# Mutating a minibinder against ribosomal protein bS16

The starting design is a 63-residue minibinder whose three helices and adjoining loops rest against bS16, a protein of the bacterial small ribosomal subunit. All structures and effects on binding described here are computed predictions, not measurements.

Target sequence: MLKIKLTPTGKRNHRQYRIVVAEDREKLTGNIIEHLGHFDPHAKADQVKLNRDLYQSWLAKGAQPTQTIRALVAKSQMVSPANH

Starting design: MPPLDEEELPMYFHAVAIGGSPELTIAMFDEMIEDEPDPEWRARYRRIRDYYIEEIRRRRRLQ

Predicted starting complex, target first:
Amino acid sequence: MLKIKLTPTGKRNHRQYRIVVAEDREKLTGNIIEHLGHFDPHAKADQVKLNRDLYQSWLAKGAQPTQTIRALVAKSQMVSPANH
Amino acid sequence: MPPLDEEELPMYFHAVAIGGSPELTIAMFDEMIEDEPDPEWRARYRRIRDYYIEEIRRRRRLQ
Repeated sequence: MLKIKLTPTGKRNHRQYRIVVAEDREKLTGNIIEHLGHFDPHAKADQVKLNRDLYQSWLAKGAQPTQTIRALVAKSQMVSPANH
Repeated sequence: MPPLDEEELPMYFHAVAIGGSPELTIAMFDEMIEDEPDPEWRARYRRIRDYYIEEIRRRRRLQ
């Protein structure tokens, strides 16, 4: 099963995350299929950078976002201009 | 209750800010624990979650 999740990157004392499409943990191989964006919890502004079109295309293919990803995307939409 | 360290605090405040409810915030911590490959950071996330749960309980008792 394809998941959309955070994967850690950067130094252990300064955690950052990539937003990725990956296979389910059943394999535990860390197979990253696609990079969708970046999350830096230490940034003062623009903590979440997401390729929204690519994110939507993977949702349409059945990739399942975690609750953390859903919350990050929802918060980002509140700050970004709304699409009609 | 032991305080969260400099690496743990940003994760705590971010999760609390975007979680929407205590139940959803705890679910986000559980996801971070499950998806974390580093056993040290899994333990850190577990401590952050437990810290949050205790703070919610403490606030409710003080009300």

Helix 1 of the binder covers a largely nonpolar patch around target Phe39, Pro41 and Leu72. Helix 2 passes the start of a target helix at Gln67 and Thr68. The acidic loop that follows pairs with target Arg12 and Arg15, and helix 3 reaches target Arg15 and Tyr17.

Each candidate is made from the best design so far, called the template, and compared with it. Mutations always refer to binder residues.

## Met11→Phe/Glu31→Ile

Binder Met11 lies against target Tyr17 and Pro41. Binder Glu31 touches target Thr66 and Gln67, and hydrogen-bonds to the backbone of Gln67 and Thr68 and to the Thr68 side chain.

This variant is predicted to leave the binder less able to bind the target, so the template stands. No reliable binding pose emerges. Isoleucine cannot make glutamate's side-chain hydrogen bonds, a plausible cost, although the phenylalanine may also contribute.

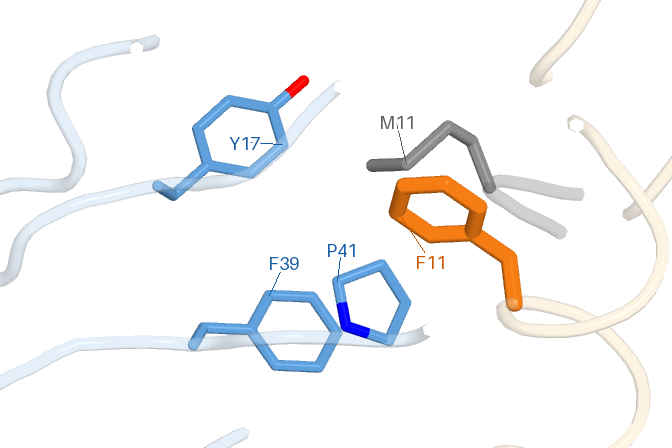
Met11→Phe beside target Tyr17, Phe39 and Pro41, with the old side chain gray, the new one orange and target residues blue. These views use one predicted model apiece and draw its polar contacts as dashes; the description keeps to bonds found in a majority of the models.

## Glu7→Ala/Glu31→Tyr/Glu34→Ala/Trp41→Asp

Binder Glu7 touches target Asn13, Glu31 bonds to target Gln67 and Thr68, and Trp41 rests on target Arg15. Glu34 has no lasting contact.

Given these mutations, the binder is expected to bind far worse, and none is kept. Its placement is uncertain. Losing the Glu31 hydrogen bonds or the broad tryptophan surface could each be responsible.

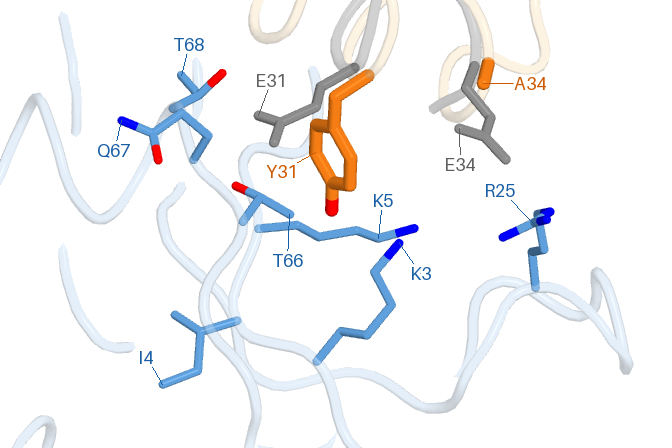
Glu31→Tyr and Glu34→Ala, superimposed on the template's pose, near target Lys3, Lys5, Arg25 and Thr66 to Thr68.

## Pro10→Asp/Glu31→Phe

Binder Pro10, in helix 1, sits against target His42, while Glu31 meets the target backbone at Gln67 and Thr68.

Under this pair, predicted binding is far worse, and the template is unchanged. The candidate has no dependable pose. A carboxylate suits the exposed backbone NH groups at the start of a helix, and a phenyl ring would probably leave them without a partner.

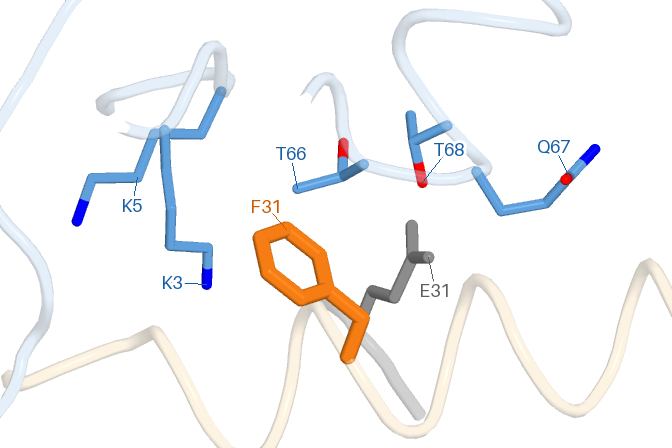
Glu31→Phe, superimposed on the template's pose, beside target Thr66, Gln67 and Thr68.

## Glu7→Leu/Glu36→Tyr

Both positions lie in binder loops, where Glu7 contacts target Asn13 and Glu36 forms a salt bridge with target Arg15.

The complex with this variant is expected to hold far less tightly than the template's, and the pair is dropped. New contacts cannot be assigned with confidence. Removing negative charge plausibly weakens attraction to the target's arginine-bearing loop.

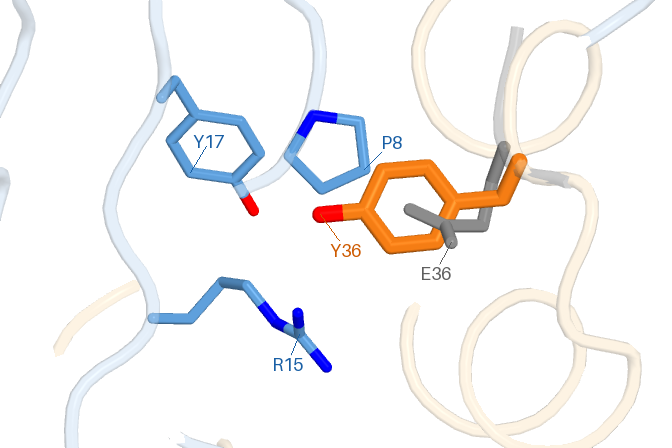
Glu36→Tyr with target Pro8, Arg15 and Tyr17.

## Ile18→Glu/Trp41→Lys

Binder Ile18 nestles against Ala71, Leu72 and Lys75 of the target helix, and Trp41 covers target Arg15.

Here the mutations sharply lower predicted binding and are discarded. With no trustworthy pose, the reasons are conjecture: glutamate would bring charge onto a nonpolar patch, and lysine would face a similarly charged arginine.

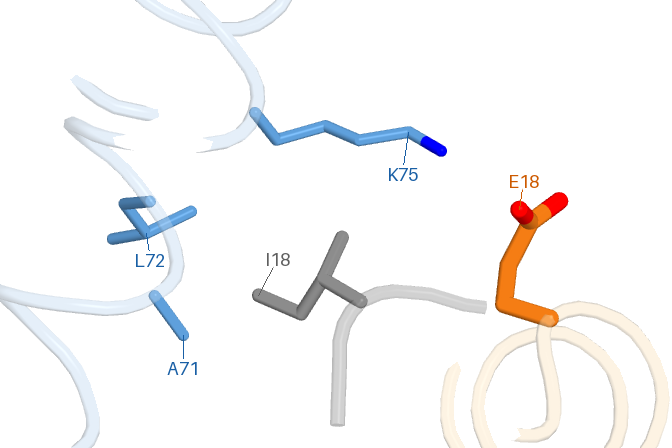
Ile18→Glu, superimposed on the template's pose, beside target Ala71, Leu72 and Lys75.

## Glu31→Tyr/Glu36→Val

These mutations replace the binder carboxylates that engage target Gln67 and Thr68 at one site and target Arg15 at the other.

The variant is predicted to leave the binder much less able to bind, and the starting design remains the template. The prediction settles on no clear arrangement, perhaps because neither new side chain can reproduce glutamate's charged interactions.

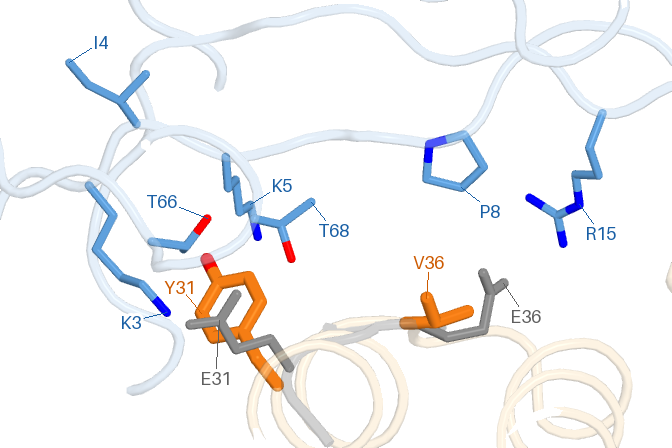
Glu31→Tyr/Glu36→Val, superimposed on the template's pose, near target Lys5, Pro8, Arg15, Thr66 and Thr68.

## Glu34→Asp/Glu40→Ser

Binder Glu34, in helix 2, has no regular partner on the target, and Glu40, in helix 3, only grazes target Arg12.

Given this pair, the binder is expected to bind much as before, so the template is retained. Neither new residue makes a lasting contact, although binder Glu7 gains a hydrogen bond to target His42. Both positions appear peripheral in this template.

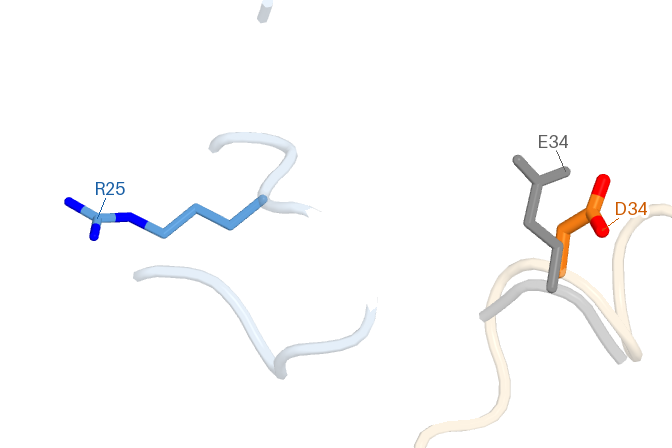
Glu34→Asp near target Arg25.

## Met11→Ile/His14→Met/Thr25→Ala/Asp35→Glu

Binder Met11 touches target Tyr17 and Pro41, binder His14 lies on target Phe39 and Leu72, and Asp35 pairs with target Lys3. Thr25 makes no consistent contact.

Under these mutations, modelled binding is essentially unaffected, and they are not carried forward. Ile11 retains only target Pro41, Met14 keeps histidine's partners, and the longer Glu35 reaches both target Lys3 and Lys5. Small gains may be offset elsewhere, since binder Met28 and Met32 lose contact with target Gln67 and Leu6, respectively.

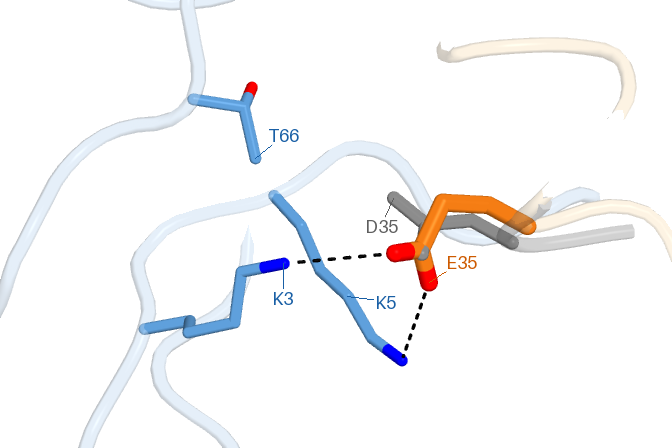
Asp35→Glu with target Lys3, Lys5 and Thr66.

## His14→Ala/Ala27→Val/Asp35→Glu/Trp41→Met

In the template, binder His14 contacts target Phe39 and Leu72, Asp35 bridges to target Lys3, and Trp41 leans on target Arg15. Ala27, in helix 2, has no stable contact.

The complex with this variant is predicted to hold far more tightly. It becomes the template, with all four mutations.

Ala14 fits against target Phe39 and Pro41, and binder Ile18 now reaches Phe39 too. Val27 meets target Gln67, Glu35 lies along target Lys5 in a salt bridge, and Met41 touches target Arg12 and Asn13. Binder Arg44 gains a hydrogen bond to that asparagine. Smaller side chains at 14 and 41 may let the helices seat better while valine fills a gap, but no single mutation can be credited.

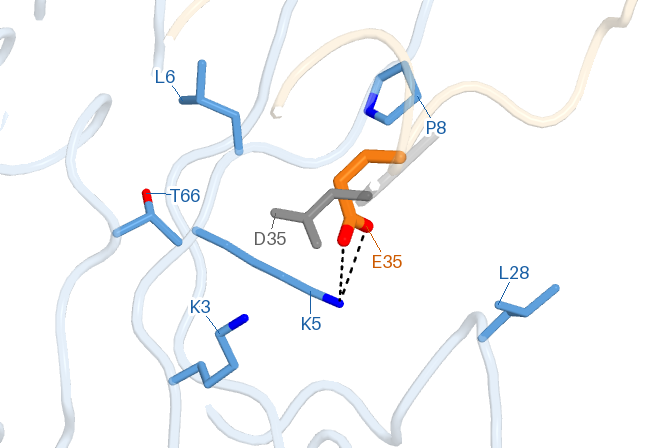
Asp35→Glu among target Lys3, Lys5, Leu6, Pro8, Leu28 and Thr66.

## Glu7→Asp/Ala17→Arg/Glu31→Arg/Asp38→Arg

Binder Glu7 brushes target Asn13 and His42, and Ala17 just reaches target Lys75. Glu31 still bonds to target Gln67 and Thr68, while Asp38 pairs with target Arg12.

Here the mutations greatly lower expected binding, and the template stays. No pose is well defined. The added arginines probably suit this basic surface poorly, especially where they replace interacting carboxylates.

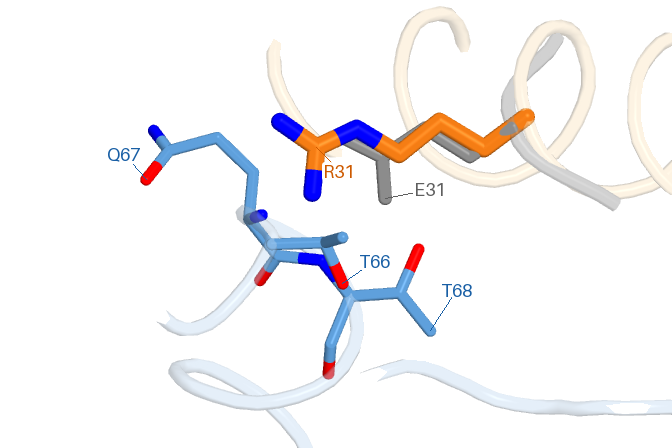
Glu31→Arg, superimposed on the template's pose, beside target Thr66, Gln67 and Thr68.

## Ala17→Tyr/Glu31→Tyr

Binder Ala17 sits at the rim of the interface near target Lys75, and Glu31 caps the target helix at Gln67 and Thr68.

The double tyrosine variant is predicted to be far less able to bind and is set aside. The binder adopts a different pose, in which its new Tyr17 contacts target Phe39, Gln47, Val48, Leu72 and Lys75, while Tyr31 has no steady partner. The extra aromatic packing apparently cannot make up for the lost cap, and may itself help displace the binder.

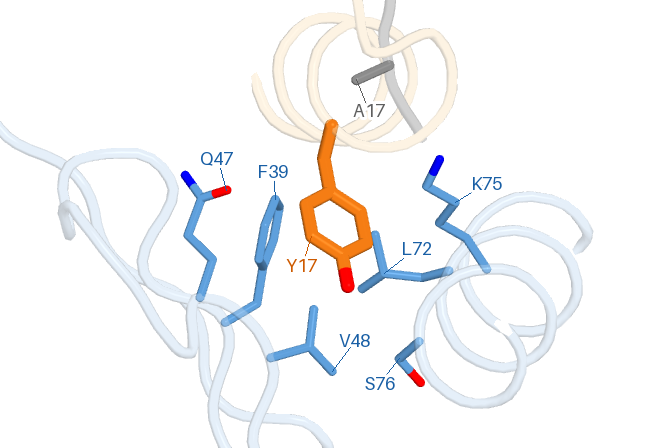
Ala17→Tyr among target Phe39, Gln47, Val48, Leu72 and Lys75.

## Ala17→Trp/Ile18→Met

In binder helix 1, Ala17 lightly touches target Lys75, and Ile18 fits against target Phe39, Ala71 and Leu72.

Given these mutations, the binder is predicted to bind worse, so neither is adopted. Trp17 contacts target Lys75 and Val79, with a backbone hydrogen bond to the lysine. Met18 keeps target Phe39 and Leu72 but loses Ala71. Branched isoleucine may fit better than flexible methionine, or tryptophan may be too bulky here.

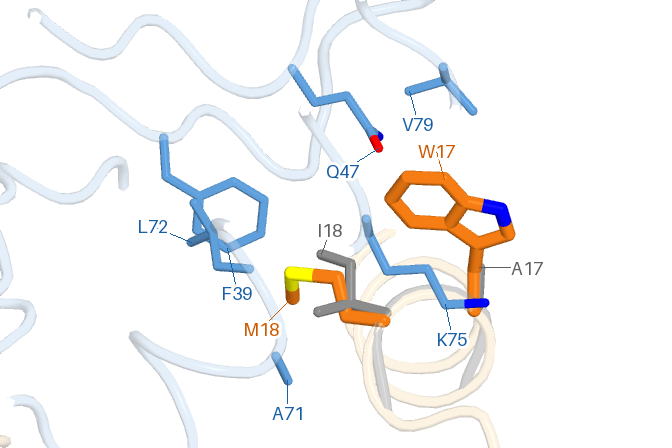
Ala17→Trp/Ile18→Met with target Phe39, Ala71, Leu72, Lys75 and Val79.

## Glu36→Leu/Arg44→Val

Both binder residues hold the same target loop, Glu36 through a salt bridge to Arg15 and Arg44 through a hydrogen bond to Asn13.

Under this pair, computed binding is far worse, and the template is kept. Leu36 rests against target Pro8 and Arg15, Val44 makes no lasting contact, and binder Met41 loses target Asn13. Nonpolar contact seems a poor substitute for polar bonds to this loop.

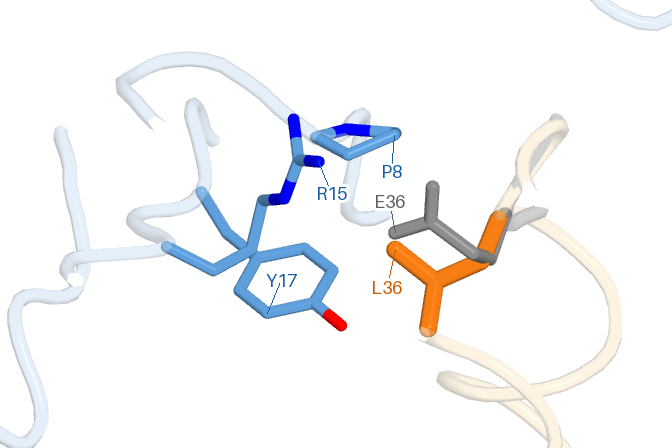
Glu36→Leu with target Pro8, Arg15 and Tyr17.

## Glu31→Lys/Glu36→Val/Glu40→Arg/Tyr45→Arg

Binder Glu31 caps the target helix, while Glu36 and Glu40 pair with target Arg15 and Arg12, respectively. Tyr45 touches and hydrogen-bonds to target Tyr17.

The resulting complex is predicted to hold far less tightly, and the candidate is rejected. It cannot be placed reliably. Removing three acids and adding three bases probably turns attraction into repulsion.

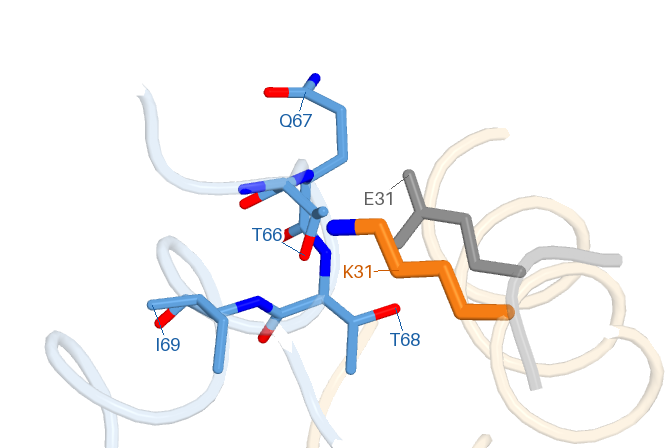
Glu31→Lys, superimposed on the template's pose, beside target Thr66 to Ile69.

## Met11→Ile/Met41→Glu

Binder Met11 contacts target Pro41, and binder Met41 lies against target Arg12 and Asn13.

Here the mutations raise predicted binding, and both pass into the new template. Ile11 touches target Pro41 and His42. Glu41 stays against target Arg12 and hydrogen-bonds to the Asn13 backbone. Elsewhere, binder Glu7 gains a hydrogen bond to target His14, and binder Met28 reaches target Phe39. Glutamate plausibly suits the basic loop by combining reach with a polar tip, though isoleucine may share the credit.

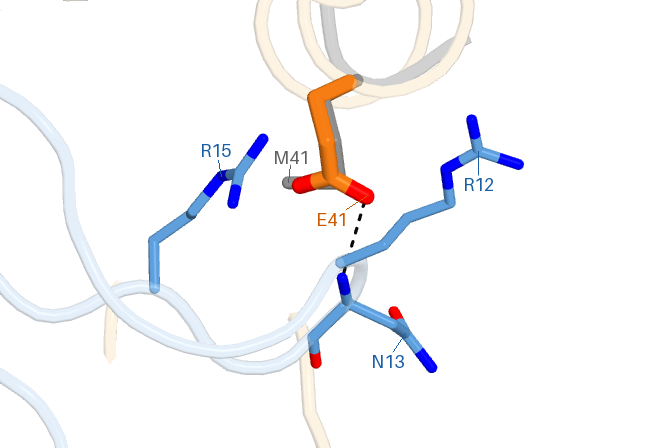
Met41→Glu with target Arg12, Asn13 and Arg15.

## Glu7→Thr/Ile11→Trp/Glu36→Asp/Glu40→Asp

Binder Glu7 contacts target Asn13 and His14, and Ile11 sits on target Pro41 and His42. Glu36 and Glu40 bridge to target Arg15 and Arg12.

This variant is expected to leave the binder far less able to bind, and it is not retained. Both shortened acids keep their salt bridges, and Trp11 spreads over target Tyr17, Phe39 and Pro41. However, Thr7 lacks the bond to target His14, and binder Glu31 and Tyr45 lose their packing against target Gln67 and Tyr17. Tryptophan may disturb the fit, but the contacts do not clearly explain so large a loss.

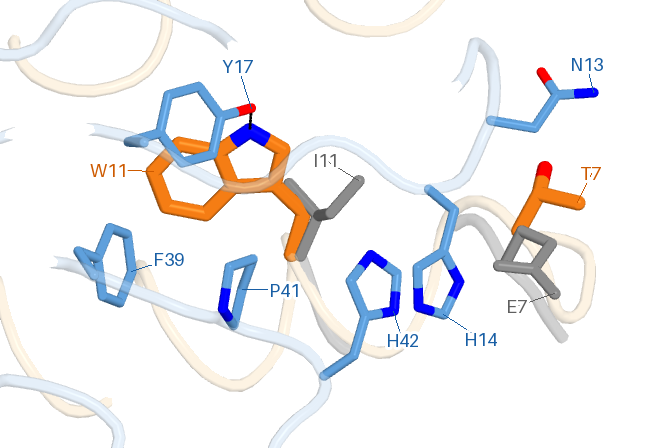
Ile11→Trp and Glu7→Thr with target Asn13, His14, Tyr17, Phe39, Pro41 and His42.

## Pro10→Ala/Glu41→Met

Binder Pro10 touches target His42, while Glu41 contacts target Arg12 and bonds to the Asn13 backbone.

Given this pair, the binder is predicted to bind worse, and the template stands. Ala10 keeps the histidine contact. Met41 lies against target Arg12 and Arg15 without the backbone bond, binder Ile11 loses target Pro41 and His42, and binder Glu7 changes hydrogen-bond partners. The missing bond and the looser helix 1 packing are both plausible causes.

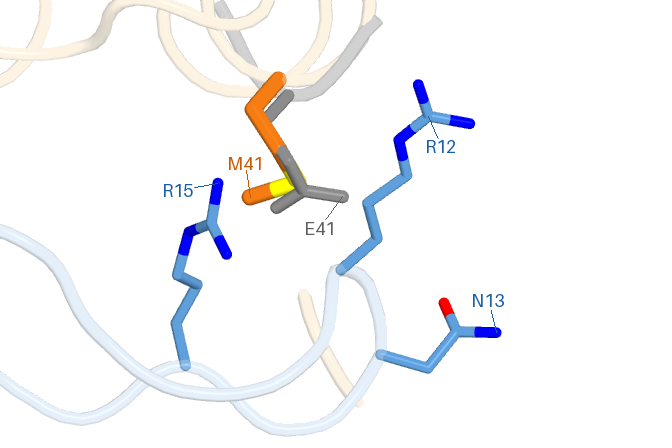
Glu41→Met with target Arg12, Asn13 and Arg15.

## Pro10→Ala/Asp50→Ala

Binder Pro10 rests on target His42, whereas Asp50, in helix 3, has no persistent target contact.

Under these mutations, predicted binding is about the same, and the template is unchanged. Ala10 still meets target His42, which binder Glu7 now also engages. Since alanine appears tolerated at position 10, the previous candidate's loss probably comes mainly from Glu41→Met.

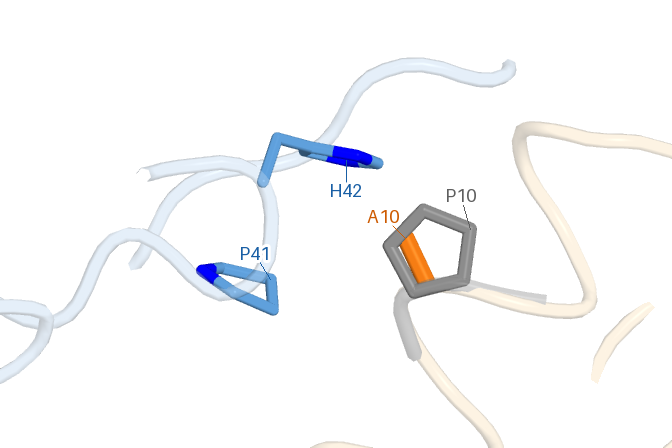
Pro10→Ala with target Pro41 and His42.

## Met11→Ile/His14→Ala/Ala27→Val/Asp35→Glu/Trp41→Glu

The best design overall carries these five mutations. Its interface is modelled with confidence, and it is predicted to bind far better than the starting design.

Final design: MPPLDEEELPIYFAAVAIGGSPELTIVMFDEMIEEEPDPEERARYRRIRDYYIEEIRRRRRLQ

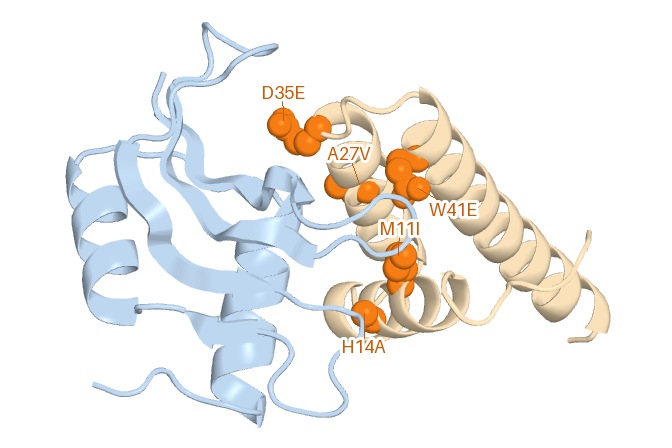
The whole final complex, with the target pale blue, the binder pale orange and side chains that differ from the start as orange spheres.

## What bS16 asks of a binder

The predictions favor glutamate at binder position 31, capping the target helix at Gln67 and Thr68, and at 36, facing target Arg15. Every candidate replacing either fares worse, although each also carries other mutations. Further acids at binder positions 35, 38, 40 and 41 complement target Lys5, Arg12 and Asn13, with the most direct evidence supporting glutamate over methionine at 41. Binder Arg44 and Tyr45 add hydrogen bonds to target Asn13 and Tyr17.

Over target Phe39, Pro41 and Leu72, the predictions favor compact nonpolar side chains, namely binder Ile11, Ala14 and Ile18. Val27, Met28 and Met32 extend the packing along binder helix 2. Position 10 appears to accept alanine, and positions 34 and 50 seem to tolerate the changes tried.

The candidates with weaker predicted binding suggest what to avoid: basic or hydrophobic residues in place of the interacting acids, a charge at binder position 18, and large aromatic rings at 11 or 17, even when those rings add contacts.